Side-chain replacements in a minibinder against a bacterial endonuclease domain protein

The target is an endonuclease domain-containing protein from Alphaproteobacteria.

Target sequence: MPSRSDLLTRAKWMRLNPTEAEKRLWAILRAKRMTGFKFRRQVIIDGYIVDFVNFEYRLIVEADGSQHAESDYDKKRDAYLKMQGCQVLRFWNSDILKNGEAVAETIWHALQTPPLPSAATRLPPSPARGEGLESAYNV

Starting minibinder: MDLYEKIRKNPYLFAAFRELGFDPITGEPLPGGFLSKEDALLQIELYMDSPDFKEDYPETLEEAKKEMPEVFKNQ

This is the structural model for those sequences.
């Protein structure tokens, strides 16, 4: 298990070295349409580091650069986060870079239907236009 | 100065710790939070060392004082 010092070092490095998709996603999350929804980036949760989190709405947003590799680490992390009542939206880097409007719409609709505070039921994303981003919701 | 004293005296850290699910005065968990206290404190440390700290504030300190007067009352 990574130490506290290791987690801090990794999180700091990731903040200083964002990928192009992460830069674009951060810009989407900071745009005027997202006013009122505060995201933090490279957040440590139970030994995991997540790309972007809105704590009030329990929404996690992740950029994914690997369409061919699914690690057991990522599956365990996503299962843990969902057990805590978080919704995890994962977008392929290509969608973020080439289809940012649909990504933004999917995230915005997720912020309209937050999970219950007790995390008793996971809320699906809105059936809005962003529903066509099937890779974004398969967590 | 320990981290809790910084949190209570700095209005931006105060607001951040509460957003992370903890009462900045007592240190106790708030309803609806899901982070462990250890993780919330780690996030505060990351926040203090990052450029996001500046980006998360209103454009001016004067506007921050207007928006969160309770946080600045005893500064």

All structures here, and all gains, losses and ties in binding, are computed rather than measured.

In silico, the p.Glu55Asp mutant's affinity is on par with that of the starting design, which is the template until something beats it. Glu55, in the binder's fourth helix, forms a salt bridge with the target's Arg30. Aspartate keeps the charge but is a carbon shorter and only grazes that arginine, so this bridge seems dispensable. The template stays as it is.

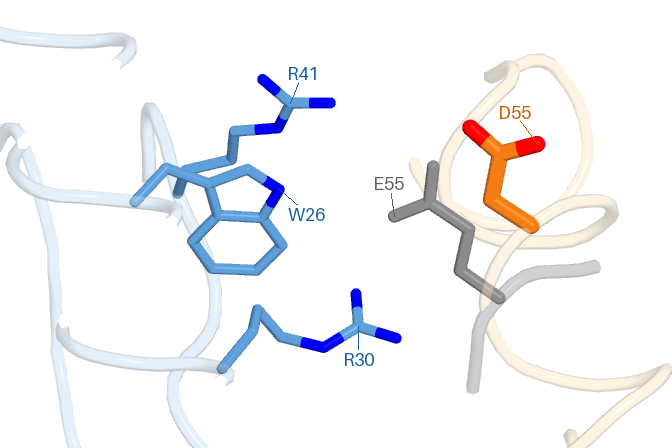
p.Glu55Asp near the target's Trp26, Arg30 and Arg41, with the old side chain gray, the new one orange and target residues blue. Each close-up shows one of several predicted models, with close polar atoms joined by dashes; only those that persist from model to model count as bonds in the text.

p.Leu20Gln is predicted to render the binder neither more nor less potent. Leu20, in the second helix, rests on the target's Phe55, whereas the polar glutamine lies against the target's Lys38. Elsewhere, the binder's Tyr47 reaches the target's Arg40, while contacts with the target's Ile44, Arg15 and Arg41 drop out. The gains may offset the losses, and Leu20 stays.

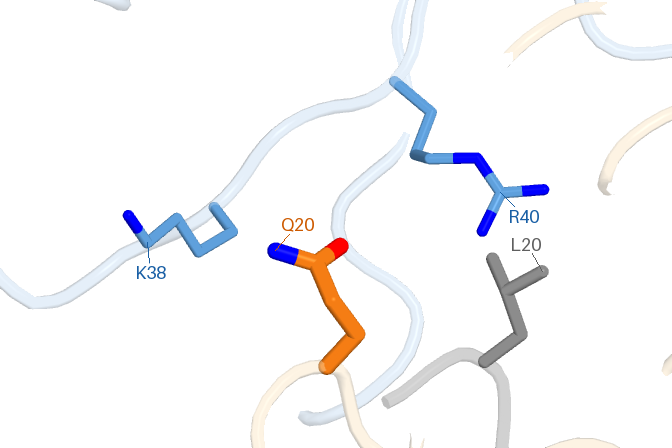
p.Leu20Gln with the target's Lys38 and Arg40, the old binder overlaid on the new pose.

With p.Val71His, the binder's modelled hold on the target is much tighter. Neither residue at this loop position near the C terminus makes a lasting contact with the target. Elsewhere, the binder's Glu19 settles against the target's Arg40 and Phe55, and its Asp52 forms a salt bridge with the target's Arg15, while its Phe34 and Leu46 lose some contacts. The effect is presumably indirect, and the contacts do not show how it arises. This mutant becomes the template.

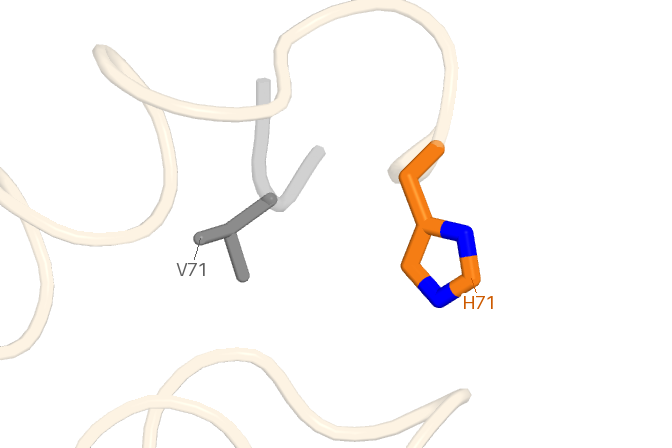
p.Val71His, the old binder overlaid on the new pose, with no target residue close enough to draw.

If the binder acquires p.Glu19Trp, the complex is expected to be far less stable. Glu19, in the second helix, lies against the target's Arg40 and Phe55 and forms a salt bridge with the arginine. Tryptophan leans on the target's Lys38 and Arg40 but has no charge to offer either, and it loses Phe55. A large aromatic ring seems a poor trade for the ion pair, so Glu19 stays.

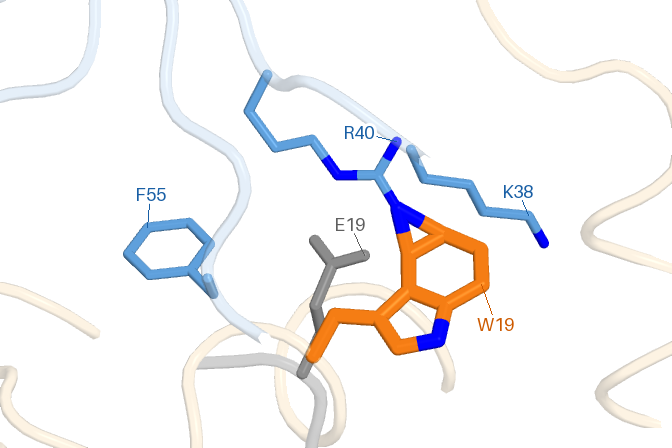
p.Glu19Trp with the target's Lys38, Arg40 and Phe55.

p.Thr60Val makes the binder bind about the same in the model. Thr60, in the fifth helix, only brushes the target's Arg40. Valine has a similar shape, with a methyl in place of the hydroxyl, and sits against the target's Lys38. The position looks peripheral, and the replacement is not kept.

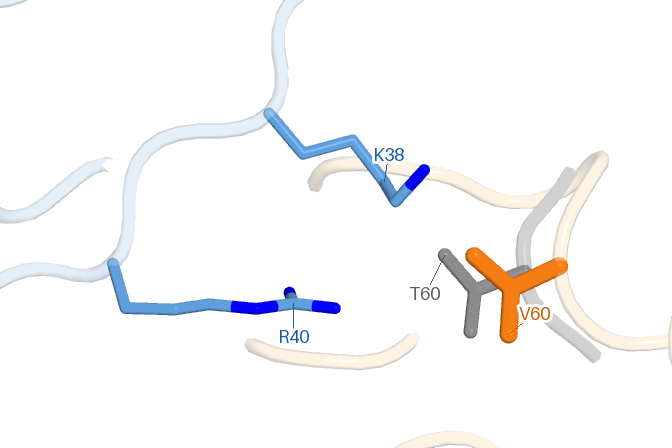
p.Thr60Val with the target's Lys38 and Arg40.

What p.Leu46Lys produces is much weaker predicted binding. Leu46, in the third helix, nestles against Leu8, Ala11 and Lys12 of a target helix. Lysine abandons these and hydrogen bonds to the backbone of the target's Gln42. The binder also moves on the target, and its Gln43 loses a hydrogen bond to the backbone of the target's Ile44. A positive charge probably suits neither this nonpolar patch nor its basic surroundings. Leu46 stays.

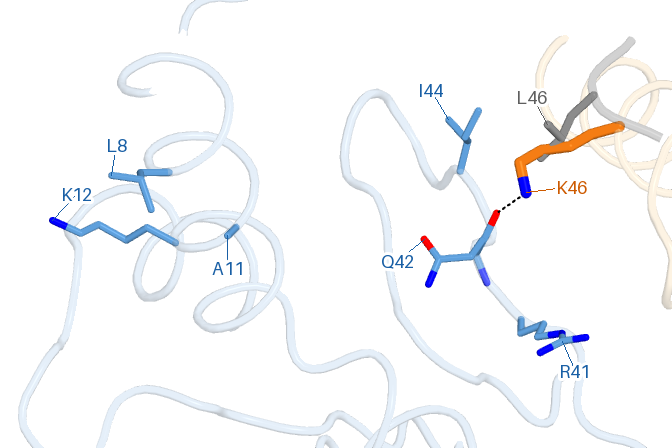
p.Leu46Lys with the target's Leu8, Ala11, Lys12, Arg41, Gln42 and Ile44.

The computed affinity of the p.Phe53Trp mutant is level with the template's. Phe53, in the fourth helix, skims the target's Arg15, and the larger tryptophan merely skims both Arg15 and Arg40. The extra ring surface apparently finds little to rest on, and the template is unchanged.

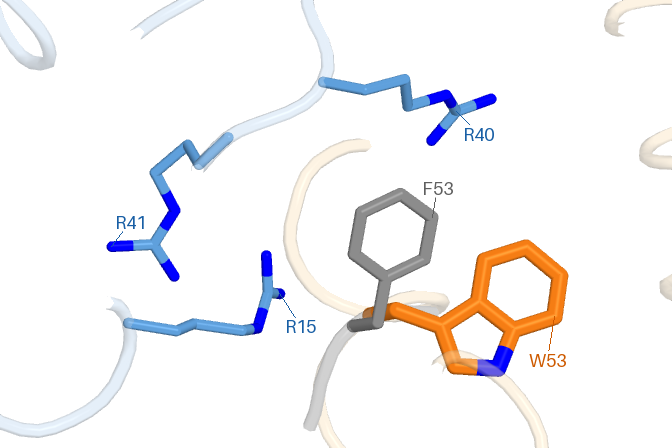
p.Phe53Trp with the target's Arg15, Arg40 and Arg41.

p.Leu42Ile renders the binder less potent, by prediction. Both side chains reach from the third helix to the target's Arg4, Leu8 and Ile44, so the contacts do not explain the drop. Isoleucine branches closer to the backbone and is somewhat less comfortable in a helix, which might contribute. Leu42 stays.

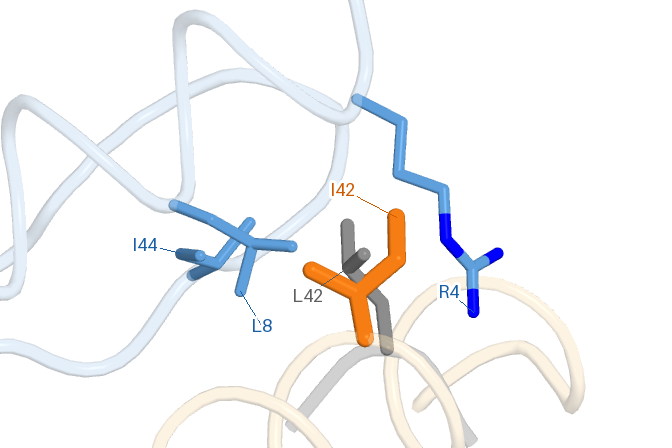
p.Leu42Ile with the target's Arg4, Leu8 and Ile44.

With p.Glu45Val, the predicted hold is much looser. Glu45, also in the third helix, only grazes the target's Leu8 in this template, and valine makes no lasting contact. Yet the binder settles differently, with its Glu19 losing nonpolar contact with the target's Arg40 and Phe55, and its Asp39 leaving the target's Ile45 while pairing with Arg4. Losing a negative charge near a basic surface, or putting a beta-branched residue in the helix, could be responsible. Glu45 stays.

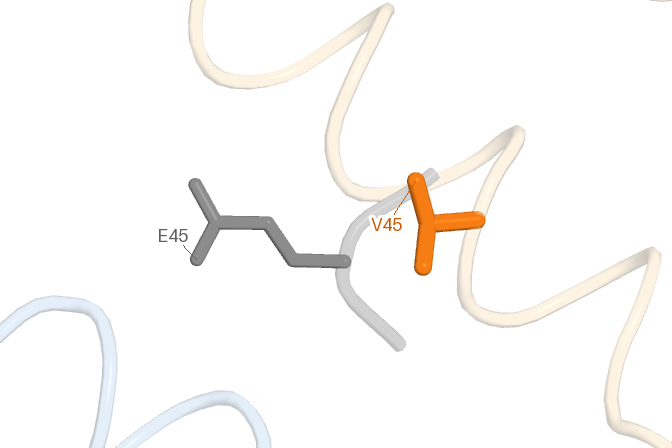
p.Glu45Val, the old binder overlaid on the new pose, with no target residue near enough to draw.

Given p.Glu19Leu, the modelled complex is less stable. Leucine touches the target's Lys38 and gives up glutamate's contacts with Arg40 and Phe55. The penalty is smaller than with tryptophan, but both remove the salt bridge, which suggests that the acid matters here. Glu19 is retained.

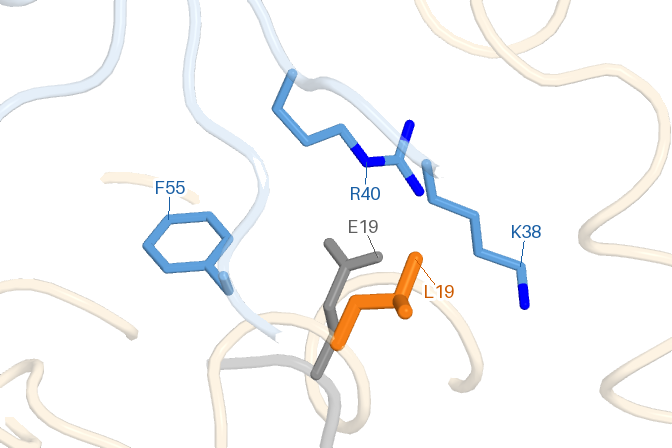
p.Glu19Leu with the target's Lys38, Arg40 and Phe55.

p.Lys54Glu makes the binder bind the target better in the calculations. Neither residue at this fourth-helix position is in sustained contact with the target, though the binder's Phe34 regains contact with the target's Ile45. That contact also returns in several weaker mutants, so it is unlikely to be the whole explanation. The charge reversal may help at a distance, since the target's face is rich in arginine and lysine. This mutant, carrying p.Val71His + p.Lys54Glu, becomes the template.

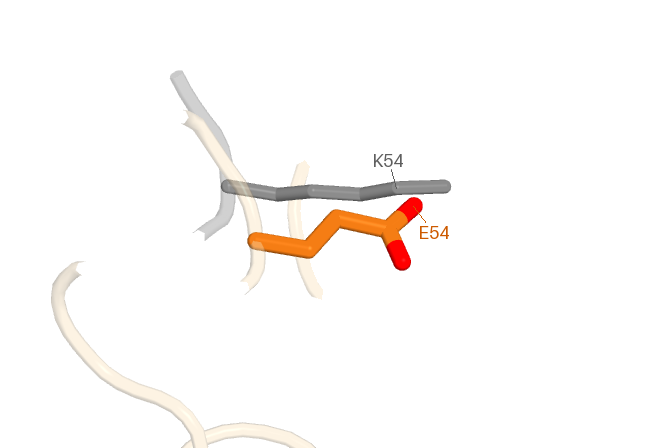
p.Lys54Glu, with no target residue close enough to draw.

p.Tyr47Met produces weaker computed binding. Tyr47, in the third helix, lies against the target's Arg40. Methionine does too, but the binder's Phe34 slips off the target's Ile45. An aromatic ring can interact favorably with arginine's flat, charged end, and a flexible thioether may be a poorer partner. Tyr47 stays.

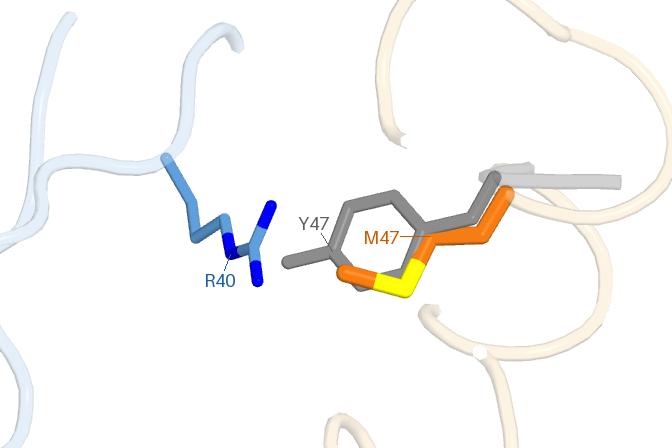
p.Tyr47Met with the target's Arg40.

In silico, the p.Asp56Asn mutant's affinity falls far below the template's. Asp56, in the fourth helix, sits against the target's Trp26, makes a backbone hydrogen bond to Arg30 and forms salt bridges with Arg30 and Arg41. Asparagine replaces all this with a backbone hydrogen bond to the target's Arg40. The two side chains are almost the same size, so the lost charge is the likely cause. Asp56 stays.

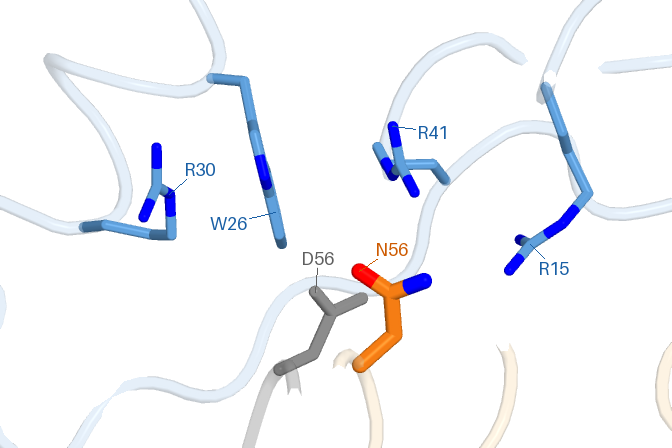
p.Asp56Asn with the target's Arg15, Trp26, Arg30 and Arg41.

p.Phe34Pro is predicted to leave the binder less potent. Phe34 extends from a binder loop into a site formed by the target's Ile45, Phe55, Arg58, Gln84 and Cys86. Proline reaches only Phe55, and its small ring probably leaves much of the site unfilled. It is not carried forward.

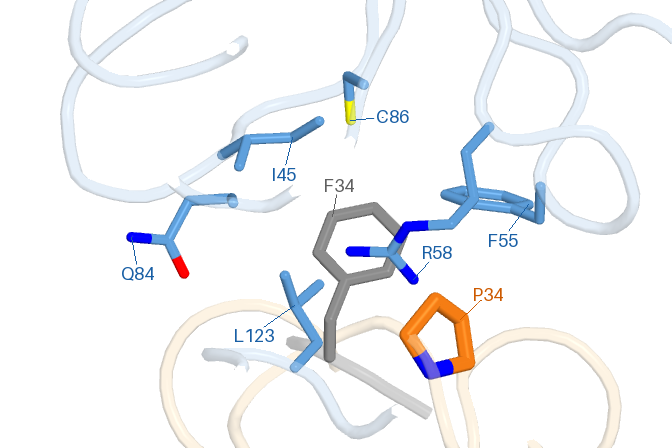
p.Phe34Pro with the target's Ile45, Phe55, Arg58, Gln84, Cys86 and Leu123.

With p.Tyr47Gln, the modelled hold is looser. Glutamine hydrogen bonds to the target's Arg40 where tyrosine lay against it. The binder's Phe53 moves onto that arginine, while its Glu19 loses its nonpolar contact there. Since methionine also falls short, the aromatic ring seems to be what counts, and Tyr47 remains.

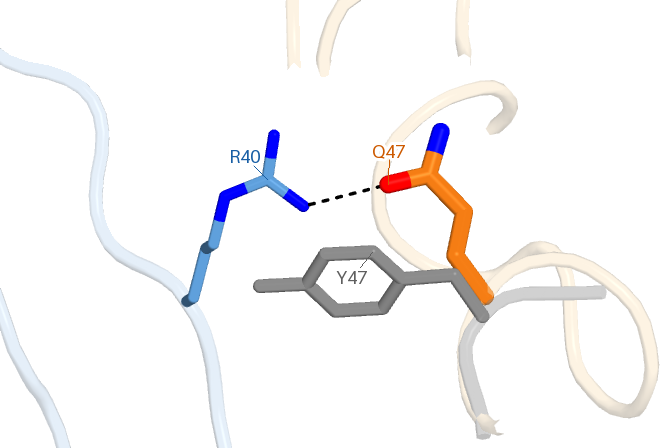
p.Tyr47Gln with the target's Arg40, the old binder overlaid on the new pose.

Should the binder acquire p.Gly33Ala, the complex is expected to be less stable. Both residues make only glancing contact with the target's Arg58, so the contacts offer no explanation. Glycine allows backbone angles that are costly for alanine, and the loop may need them to position its Gly32 and Phe34. Gly33 stays.

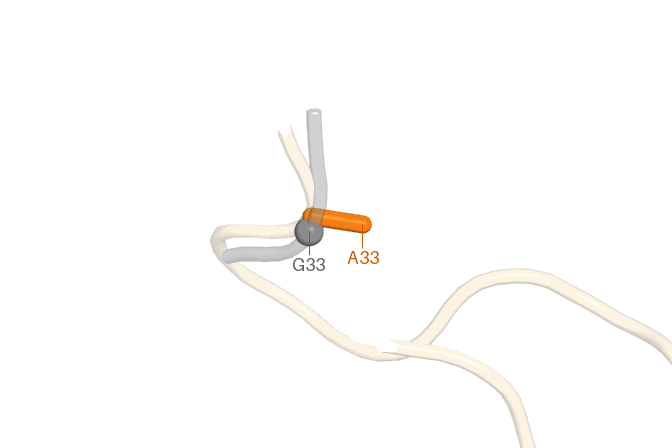
p.Gly33Ala, with no target residue near enough to draw.

p.Leu42Ile, now on the template containing Glu54, makes no real difference to predicted binding. Isoleucine again keeps leucine's contacts with the target's Arg4, Leu8 and Ile44. The earlier drop is therefore not a general penalty for branching, and may reflect the background or variation between predictions. With no gain either time, Leu42 stays.

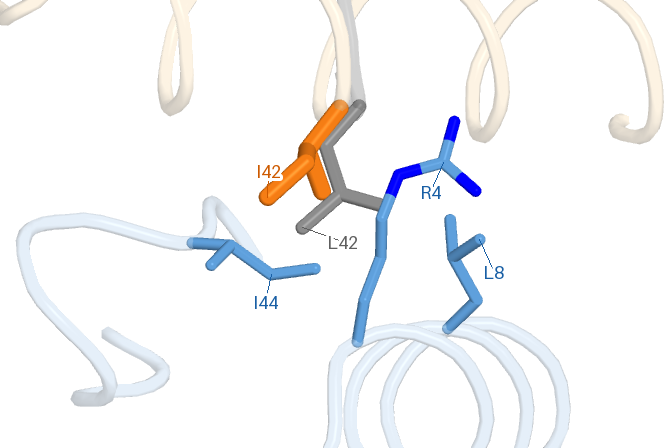
p.Leu42Ile beside the target's Arg4, Leu8 and Ile44.

What p.Phe34Asn produces in the model is much weaker binding. Asparagine loses the target's Ile45 and Phe55 and only brushes Arg58, Gln84 and Cys86. It fares worse than proline, which at least keeps a nonpolar contact with Phe55. Both results suggest that the site needs hydrophobic bulk, and Phe34 stays.

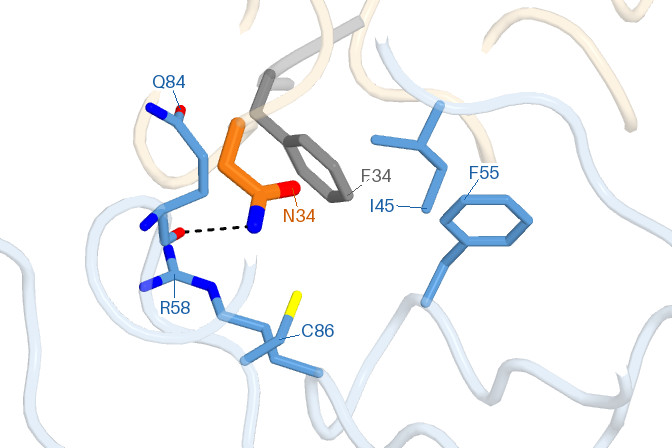
p.Phe34Asn with the target's Ile45, Phe55, Arg58, Gln84 and Cys86.

The p.Tyr57Phe mutant's computed affinity is on par with the template's. Tyr57, in a binder loop, rests against the target's Arg30 and Lys38 and hydrogen bonds to the backbone of Phe39. Phenylalanine cannot make that bond, but keeps Lys38 and trades Arg30 for Trp26 and Arg40. The new contacts may make up for the missing hydroxyl. The template is unchanged.

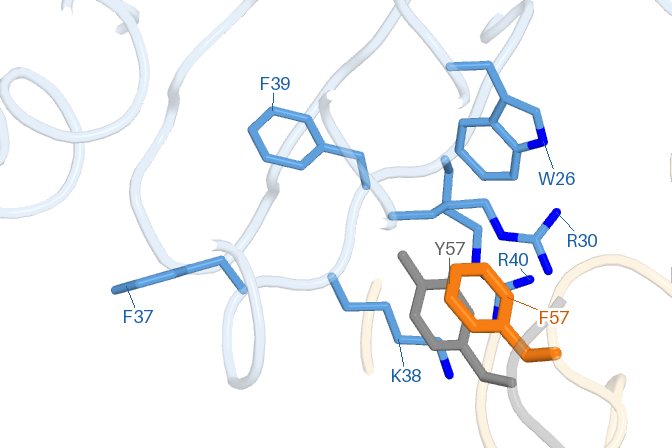
p.Tyr57Phe with the target's Trp26, Arg30, Phe37, Lys38, Phe39 and Arg40.

The best design overall is p.Lys54Glu + p.Val71His, which is predicted to bind far better than the starting design, with a confidently modelled interface.

Final minibinder: MDLYEKIRKNPYLFAAFRELGFDPITGEPLPGGFLSKEDALLQIELYMDSPDFEEDYPETLEEAKKEMPEHFKNQ

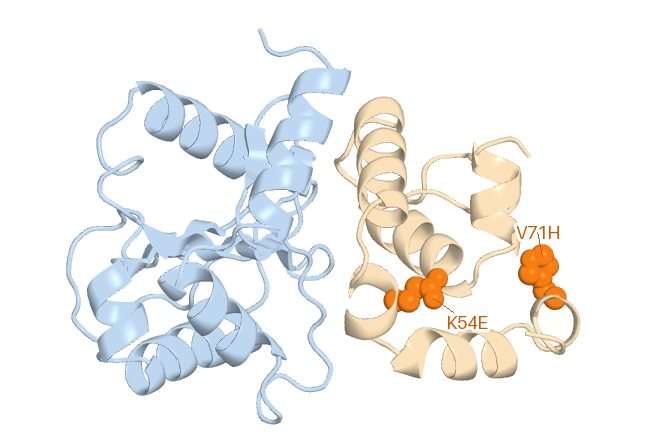
The whole final complex, with the target pale blue, the binder pale orange and the side chains that differ from the start as orange spheres.

Against this target, the predictions favor a binder that fills the nonpolar patches and meets the surrounding arginines with acids. On the binder, that means a large hydrophobic ring at 34 for the site around the target's Ile45 and Phe55, and aliphatic side chains at 42 and 46 against the target helix bearing Leu8 and Ala11. It also means aspartate at 56 for the target's Arg30 and Arg41, and glutamate at 19 and tyrosine at 47 for its Arg40. Glycine at 33 and glutamate at 45 are worth keeping, although they have little direct contact, and both improvements, Glu54 and His71, seem to act without touching the target. Binder positions 20, 53, 55, 57 and 60 each tolerate the replacement tried. The changes to avoid, by these predictions, are removing the charge at 19, 45 or 56, shrinking the side chain at 34, dropping the ring at 47 and putting a positive charge at 46.